# Tuning a nanobody against an ArnR1-like winged helix protein

The target was an ArnR1-like winged helix-turn-helix domain-containing protein from Sulfolobaceae, possibly a single domain of it. The site combined helical surfaces with a neighboring strand near the end of the chain.

Target sequence: MMYEIEMVLNAIKEGAVNPGDAVIKTGLPRYEVLALFHILEELGLIEPIYSKGSHKAFRLTKKGEEILEGLKKGYELYIFVKPNPVQS

Starting nanobody: EVQLVESGGGLVQPGGSLTLSCAASGFPVSDDNSAWYRQAPGKKRELVAGIKTSGRTGYMDSVKGRFTISRDNAKNSVYLQMNSLRAEDTAVYYCATIWNLGDDDSEIFIYLGLWGQGTLVTVSS

Co-folded model of the target and the binder:
Amino acid sequence: MMYEIEMVLNAIKEGAVNPGDAVIKTGLPRYEVLALFHILEELGLIEPIYSKGSHKAFRLTKKGEEILEGLKKGYELYIFVKPNPVQS
Amino acid sequence: EVQLVESGGGLVQPGGSLTLSCAASGFPVSDDNSAWYRQAPGKKRELVAGIKTSGRTGYMDSVKGRFTISRDNAKNSVYLQMNSLRAEDTAVYYCATIWNLGDDDSEIFIYLGLWGQGTLVTVSS
Repeated sequence: MMYEIEMVLNAIKEGAVNPGDAVIKTGLPRYEVLALFHILEELGLIEPIYSKGSHKAFRLTKKGEEILEGLKKGYELYIFVKPNPVQS
Repeated sequence: EVQLVESGGGLVQPGGSLTLSCAASGFPVSDDNSAWYRQAPGKKRELVAGIKTSGRTGYMDSVKGRFTISRDNAKNSVYLQMNSLRAEDTAVYYCATIWNLGDDDSEIFIYLGLWGQGTLVTVSS
């Protein structure tokens, strides 16, 4: 998981704009890359720059770039969820 | 590569003192918030003391006045001075750092951090 997150974030930094690009750059299974794009967007690490129908293109957010840099240095990623999340 | 290494744990009698050390390598310890956690057998890991990058400190109620957290930037280390030790202070003590990313408005908090391997403190007569 952590390793795959770094690989996908790095692929996006290097020019991947969608899951298909990231599959090519990372060699990861398509279903994992699709799941990771949803997770990374929900975490605020990537954001859409274009969305029309089923076509989305993404870039790293500032937080996403910082997370990628820290992962490359050997830091570990931690995620906290508050006990009673707000309904959206 | 970044790393934290704890030391200073051991066996001590009630009322005694120990100093725990946490040596950071691969990054300046001043860049991160730092904390000591502890975990006693059969209990959840709990926050004991913290020191922010600003130098502001905080303590759990049961250790206030007995424990002091400090940071020495020249030695790239964080310390926990533990005085007036009690049997209930027996635990594995962990050093942790948190590289704060700044976003705090969501229900999900994301951060980068490190944990040390832990050092055992036993308070027993």

All structures were computer models, and effects on binding were calculated from them rather than measured. Residues are numbered sequentially along each chain, without an antibody numbering scheme. Every mutation was in the nanobody, and each variant was compared with the working design, the best one so far.

## L101N

L101 lay in CDR3, the third binding loop. Its contacts were unknown because the starting design could not be placed reliably on the target. Replacing it with polar asparagine was predicted to be tolerated, without gain. The placement stayed uncertain, and leucine was kept.

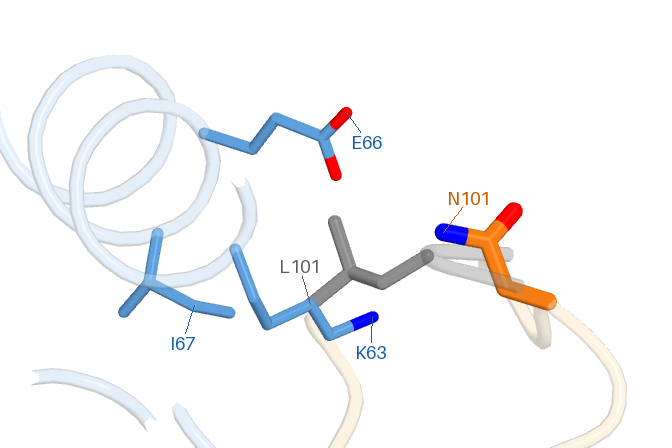
L101N beside target K63, E66 and I67, with the old side chain gray, the new one orange and target residues blue. In every panel, a dashed line is a polar contact in that particular model; only those that persist from model to model count as bonds in the text.

## E107V

Valine replaced the acidic CDR3 residue E107, which also had no assignable partners. The calculation showed no real preference. Removing the charge did not settle the binding geometry, and the working design stood.

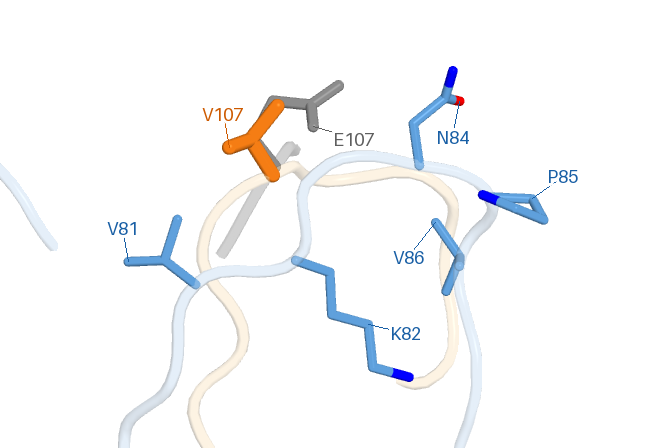
E107V near target V81, K82 and N84.

## I108V and L114R

This variant shortened I108 and put a charge in place of L114, both CDR3 residues with undetermined contacts. It was predicted to bind worse and was dropped. No dependable structure explained the loss, and either mutation could have caused it.

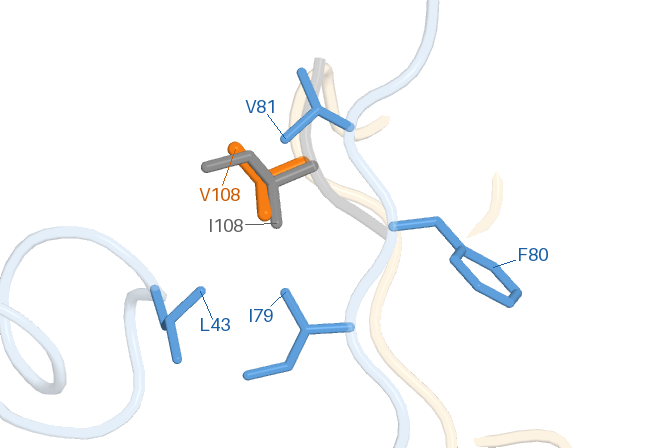
I108V with target L43, I79, F80 and V81.

## D32M

In CDR1, D32, whose partners were likewise unknown, became a longer, nonpolar methionine. The calculation disfavored the mutation. The model was too uncertain to show why, and aspartate stayed.

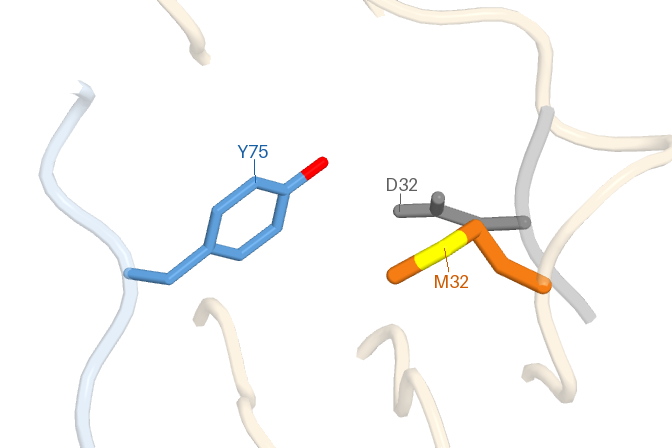
D32M near target Y75.

## F109R and I110L

Adjacent CDR3 residues without established contacts changed together: aromatic F109 became arginine, and I110 became its isomer leucine. The pair was predicted to be advantageous and entered the working design.

The nanobody now had a well-defined position. Its R109 backbone hydrogen-bonded to the backbone of target F80, as in paired strands, while L110 nestled against target L43, L45, L77 and I79. Leucine may have fitted this hydrophobic patch better, or arginine may have suited a more exposed position. Neither mutation was tested alone, so the credit belonged to the pair.

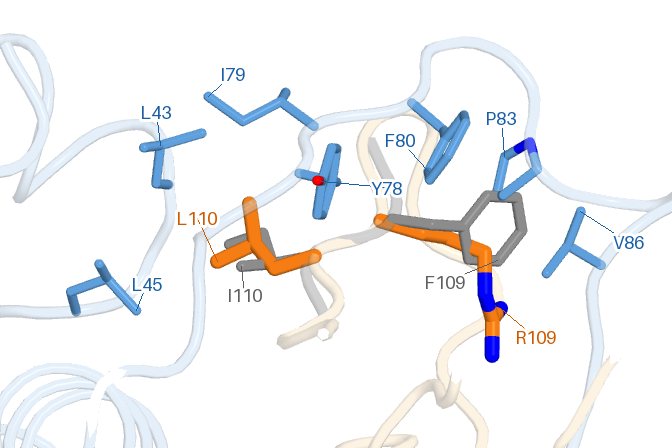
F109R and I110L among target L43, L45, I79 and F80.

## L112N

L112 in CDR3 rested against target I67, Y75 and L77. Changing it to asparagine was predicted to destabilize the complex, so leucine remained. The variant lost its defined placement, plausibly because a polar amide was a poor partner for this largely nonpolar surface.

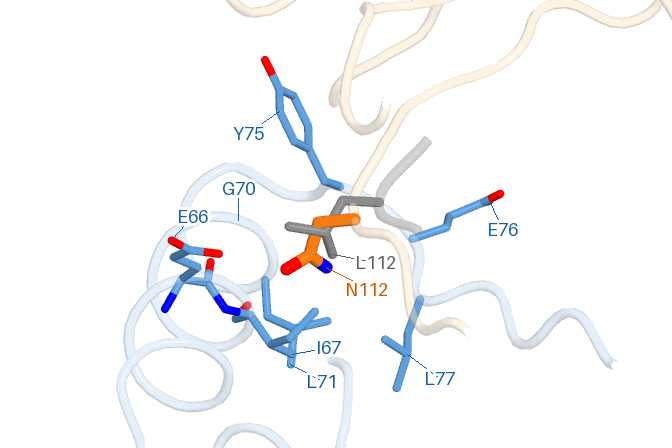
L112N with target I67, Y75 and L77.

## D103H and L112M

Histidine replaced D103, a CDR3 residue with no consistent target contact, while methionine replaced L112 against target I67, Y75 and L77. The variant was predicted to bind worse and was set aside. Its contacts could not be determined. Flexible methionine may have filled the space less well than leucine, but losing the charge at 103 could also have mattered.

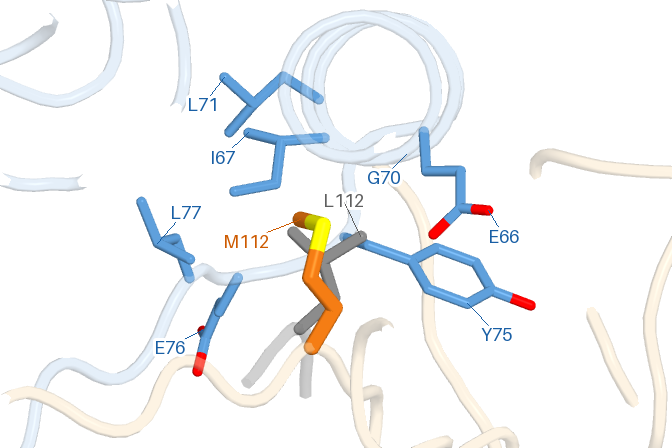
L112M facing target I67, G70, Y75 and L77.

## E107D

The E107 backbone now formed a hydrogen bond with the backbone of target K82. Shortening the side chain to aspartate was predicted to be tolerated. D107 only grazed target F80 and K82, while nanobody W99 gained contact with target K73. These shifts may have offset each other, and glutamate was retained.

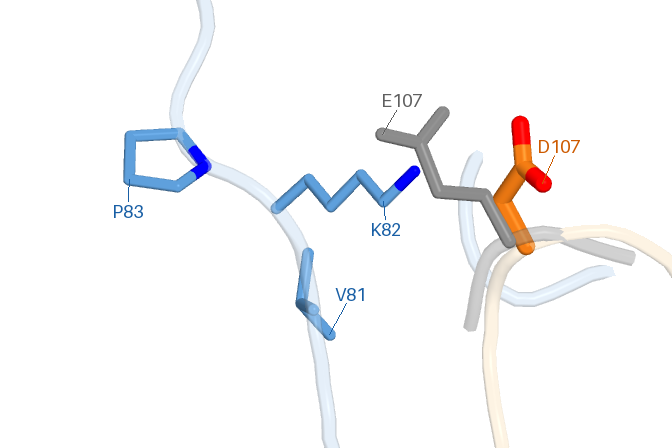
E107D beside target V81, K82 and P83.

## S106Y

S106 in CDR3 had no persistent contact with the target. A bulky tyrosine there was predicted to be damaging and was not adopted. The variant had no reliable placement, so contacts offered no explanation.

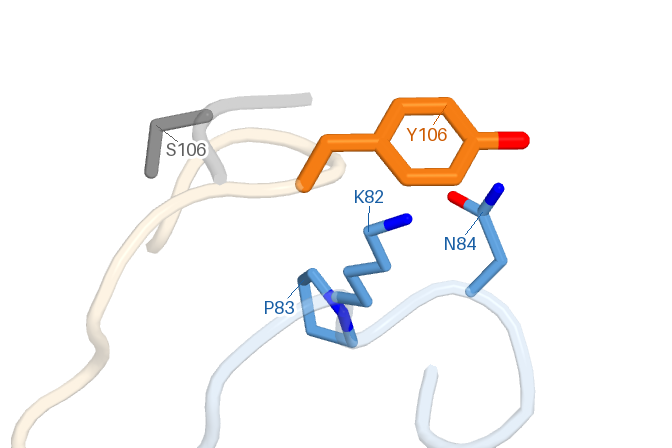
S106Y, overlaid on the earlier design's pose, near target K82, P83 and N84.

## S106I

The same serine, with no regular partner, was changed to isoleucine. This variant was disfavored by the calculation, and its position was again uncertain. Serine stayed. Since both larger, more hydrophobic residues fared worse, a small polar one may have helped the loop take its shape.

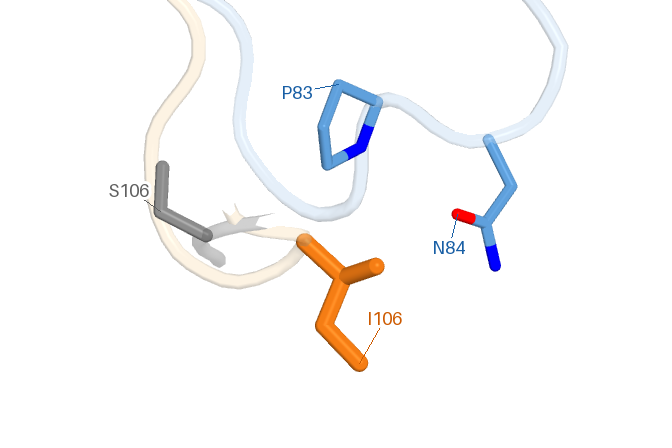
S106I, overlaid on the earlier design's pose, near target P83 and N84.

## W99K

W99, early in CDR3, lay against target G70 and Y75. With lysine in its place, the nanobody was predicted to bind far better, and the mutation was carried forward.

K99 still touched target Y75 but gained no new partner, so direct contacts did not explain so large an effect. Its positive charge may have complemented the nearby target E66 and E69, although no salt bridge was seen. A slender chain may also have fitted more easily than the rigid indole ring.

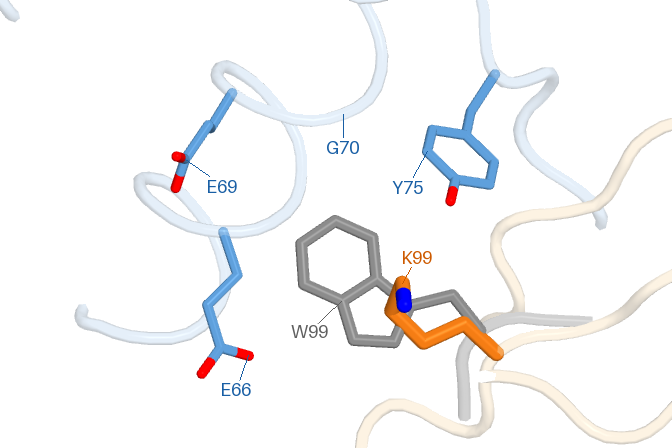
W99K with target E66, E69, G70 and Y75.

## K99R

K99, in contact with target Y75, became arginine. The exchange was predicted to be neutral, and lysine was kept. R99 hydrogen-bonded to target Y75. Elsewhere, nanobody D103 gained a salt bridge to target K63, and L110 lost contact with target L43. The similar outcomes suggested that either long, positive side chain suited position 99.

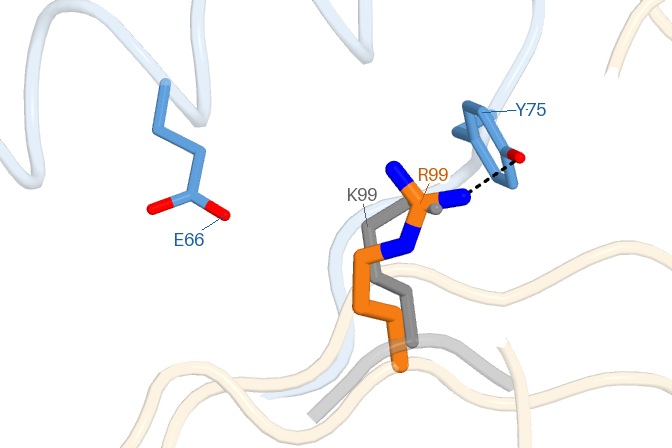
K99R near target E66 and Y75.

## G113N and L114A

Late in CDR3, G113 shared a backbone hydrogen bond with target E76, and L114 leaned on target Y75. Changing them to asparagine and alanine was predicted to be tolerated, leaving the working design unchanged.

N113 kept the backbone bond and reached target Y78, while A114 still touched target Y75. However, nanobody V2 lost contact with target G74, and L110 with target L45. Gains and losses may have balanced.

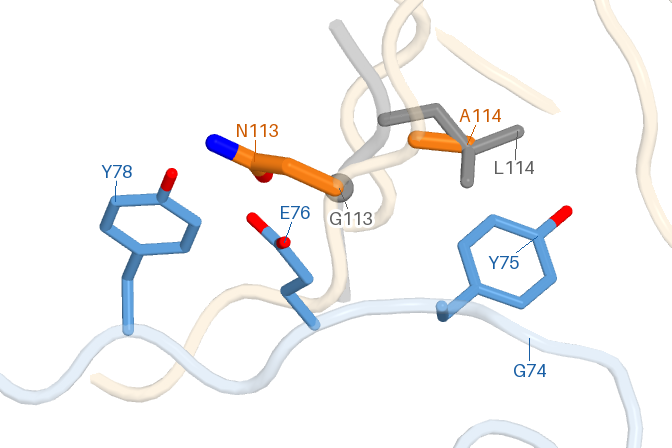
G113N and L114A alongside target G74, Y75, E76 and Y78.

## G113V

G113, bonded through its backbone to target E76, was next changed alone to valine. This was predicted to stabilize the complex and joined the working design.

V113 preserved the bond and packed against target Y78. Framework residue W115 gained packing and a hydrogen bond with target E76, although V2 lost its backbone bond to target K73 and its contact with target G74, and L110 parted from target L43. Valine favors strand conformations and may have steadied the pairing. That would fit the lack of gain with asparagine, which also reached target Y78, though the accompanying L114A clouded the comparison.

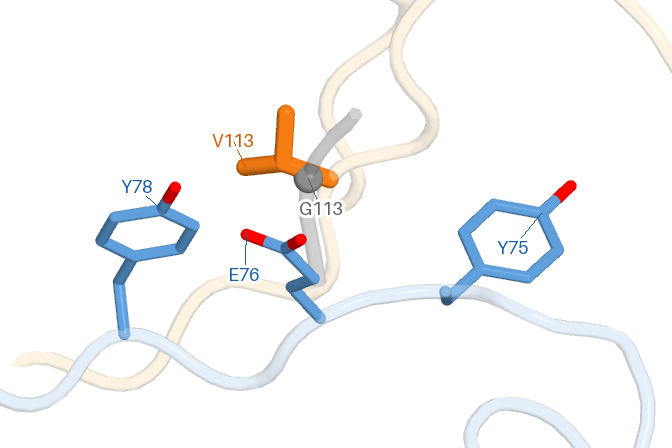
G113V with target Y75, E76 and Y78.

## E107M

E107, still bonded to the backbone of target K82, became methionine. Predicted binding was essentially unchanged, so glutamate remained. M107 kept the bond and added contact with target N84. Together with the valine and aspartate variants, this suggested that side-chain identity mattered little here.

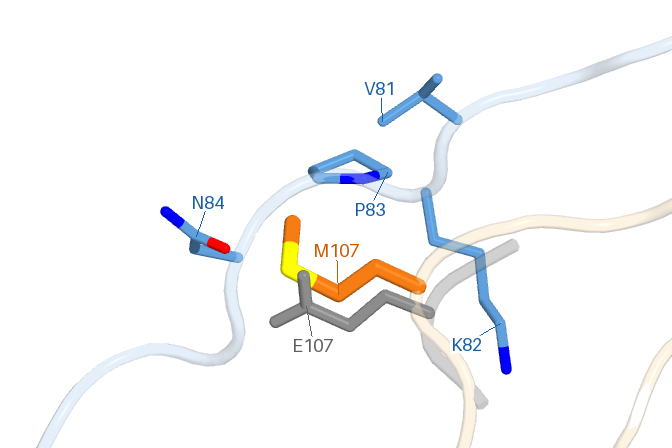
E107M beside target K82, P83 and N84.

## F27V

F27 in CDR1 only brushed target Y75. A smaller valine was predicted to be tolerated but was not carried forward. It made similarly faint contact, suggesting that the ring had contributed little to the interface.

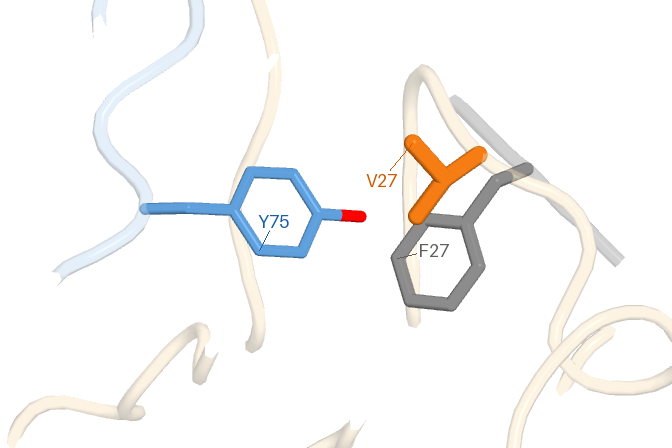
F27V near target Y75.

## R109I and L110F

R109 was bonded to the backbone of target F80 and lay against target K82, bringing like charges close. L110 touched target L77 and I79. Replacing the pair with isoleucine and phenylalanine was neither favored nor disfavored by the calculation, and the working design stood.

I109 kept the bond and the packing without the charge. F110 spread across target L43, L45, K63, I67, L77 and I79, but nanobody L112 lost contact with target I67. The larger ring may have gained its surface partly at a neighbor's expense.

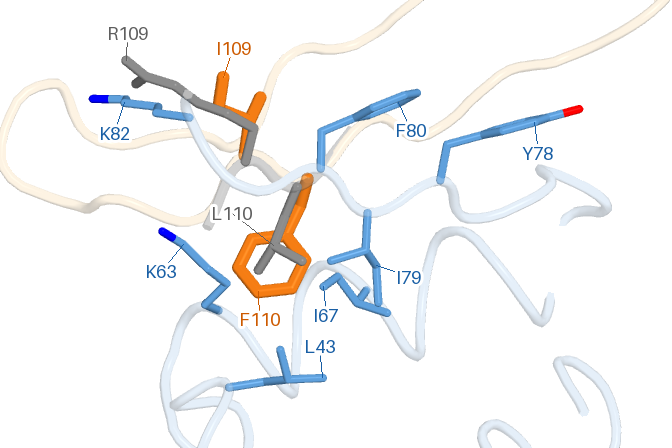
R109I and L110F among target L43, K63, I67, I79, F80 and K82.

## The final design

The best design carried W99K, F109R, I110L and G113V, and was predicted to bind far better than the start.

Final nanobody: EVQLVESGGGLVQPGGSLTLSCAASGFPVSDDNSAWYRQAPGKKRELVAGIKTSGRTGYMDSVKGRFTISRDNAKNSVYLQMNSLRAEDTAVYYCATIKNLGDDDSEIRLYLVLWGQGTLVTVSS

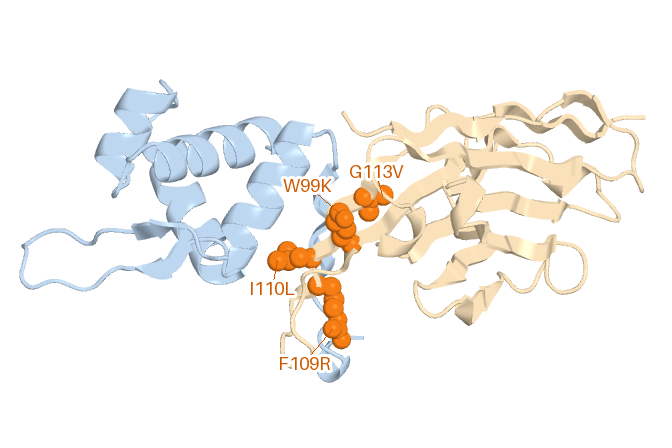
The final complex, with the target pale blue, the nanobody pale orange and side chains that differ from the start as orange spheres.

## What this target wants from a binder

The predictions favored a CDR3 running alongside the target's strand, with nanobody positions 107, 109, 111 and 113 bonding backbone to backbone with target K82, F80, Y78 and E76. Between them, hydrophobic I108, L110, L112 and L114 covered target L43, I67, Y75, L77 and I79. Around this core, nanobody L101 touched target I67, D103 formed a salt bridge with target K63, and W115 engaged target E76 and Y78.

The calculation preferred a long, positive side chain over tryptophan at 99, and valine over glycine at 113. At 109 and 110, arginine with leucine served about as well as isoleucine with phenylalanine, while positions 27 and 107 accepted the changes tried.

The predictions argued against polar asparagine at 112, bulky hydrophobic residues at 106 and methionine at 32. They also disfavored I108V with L114R and D103H with L112M, both tested only as pairs.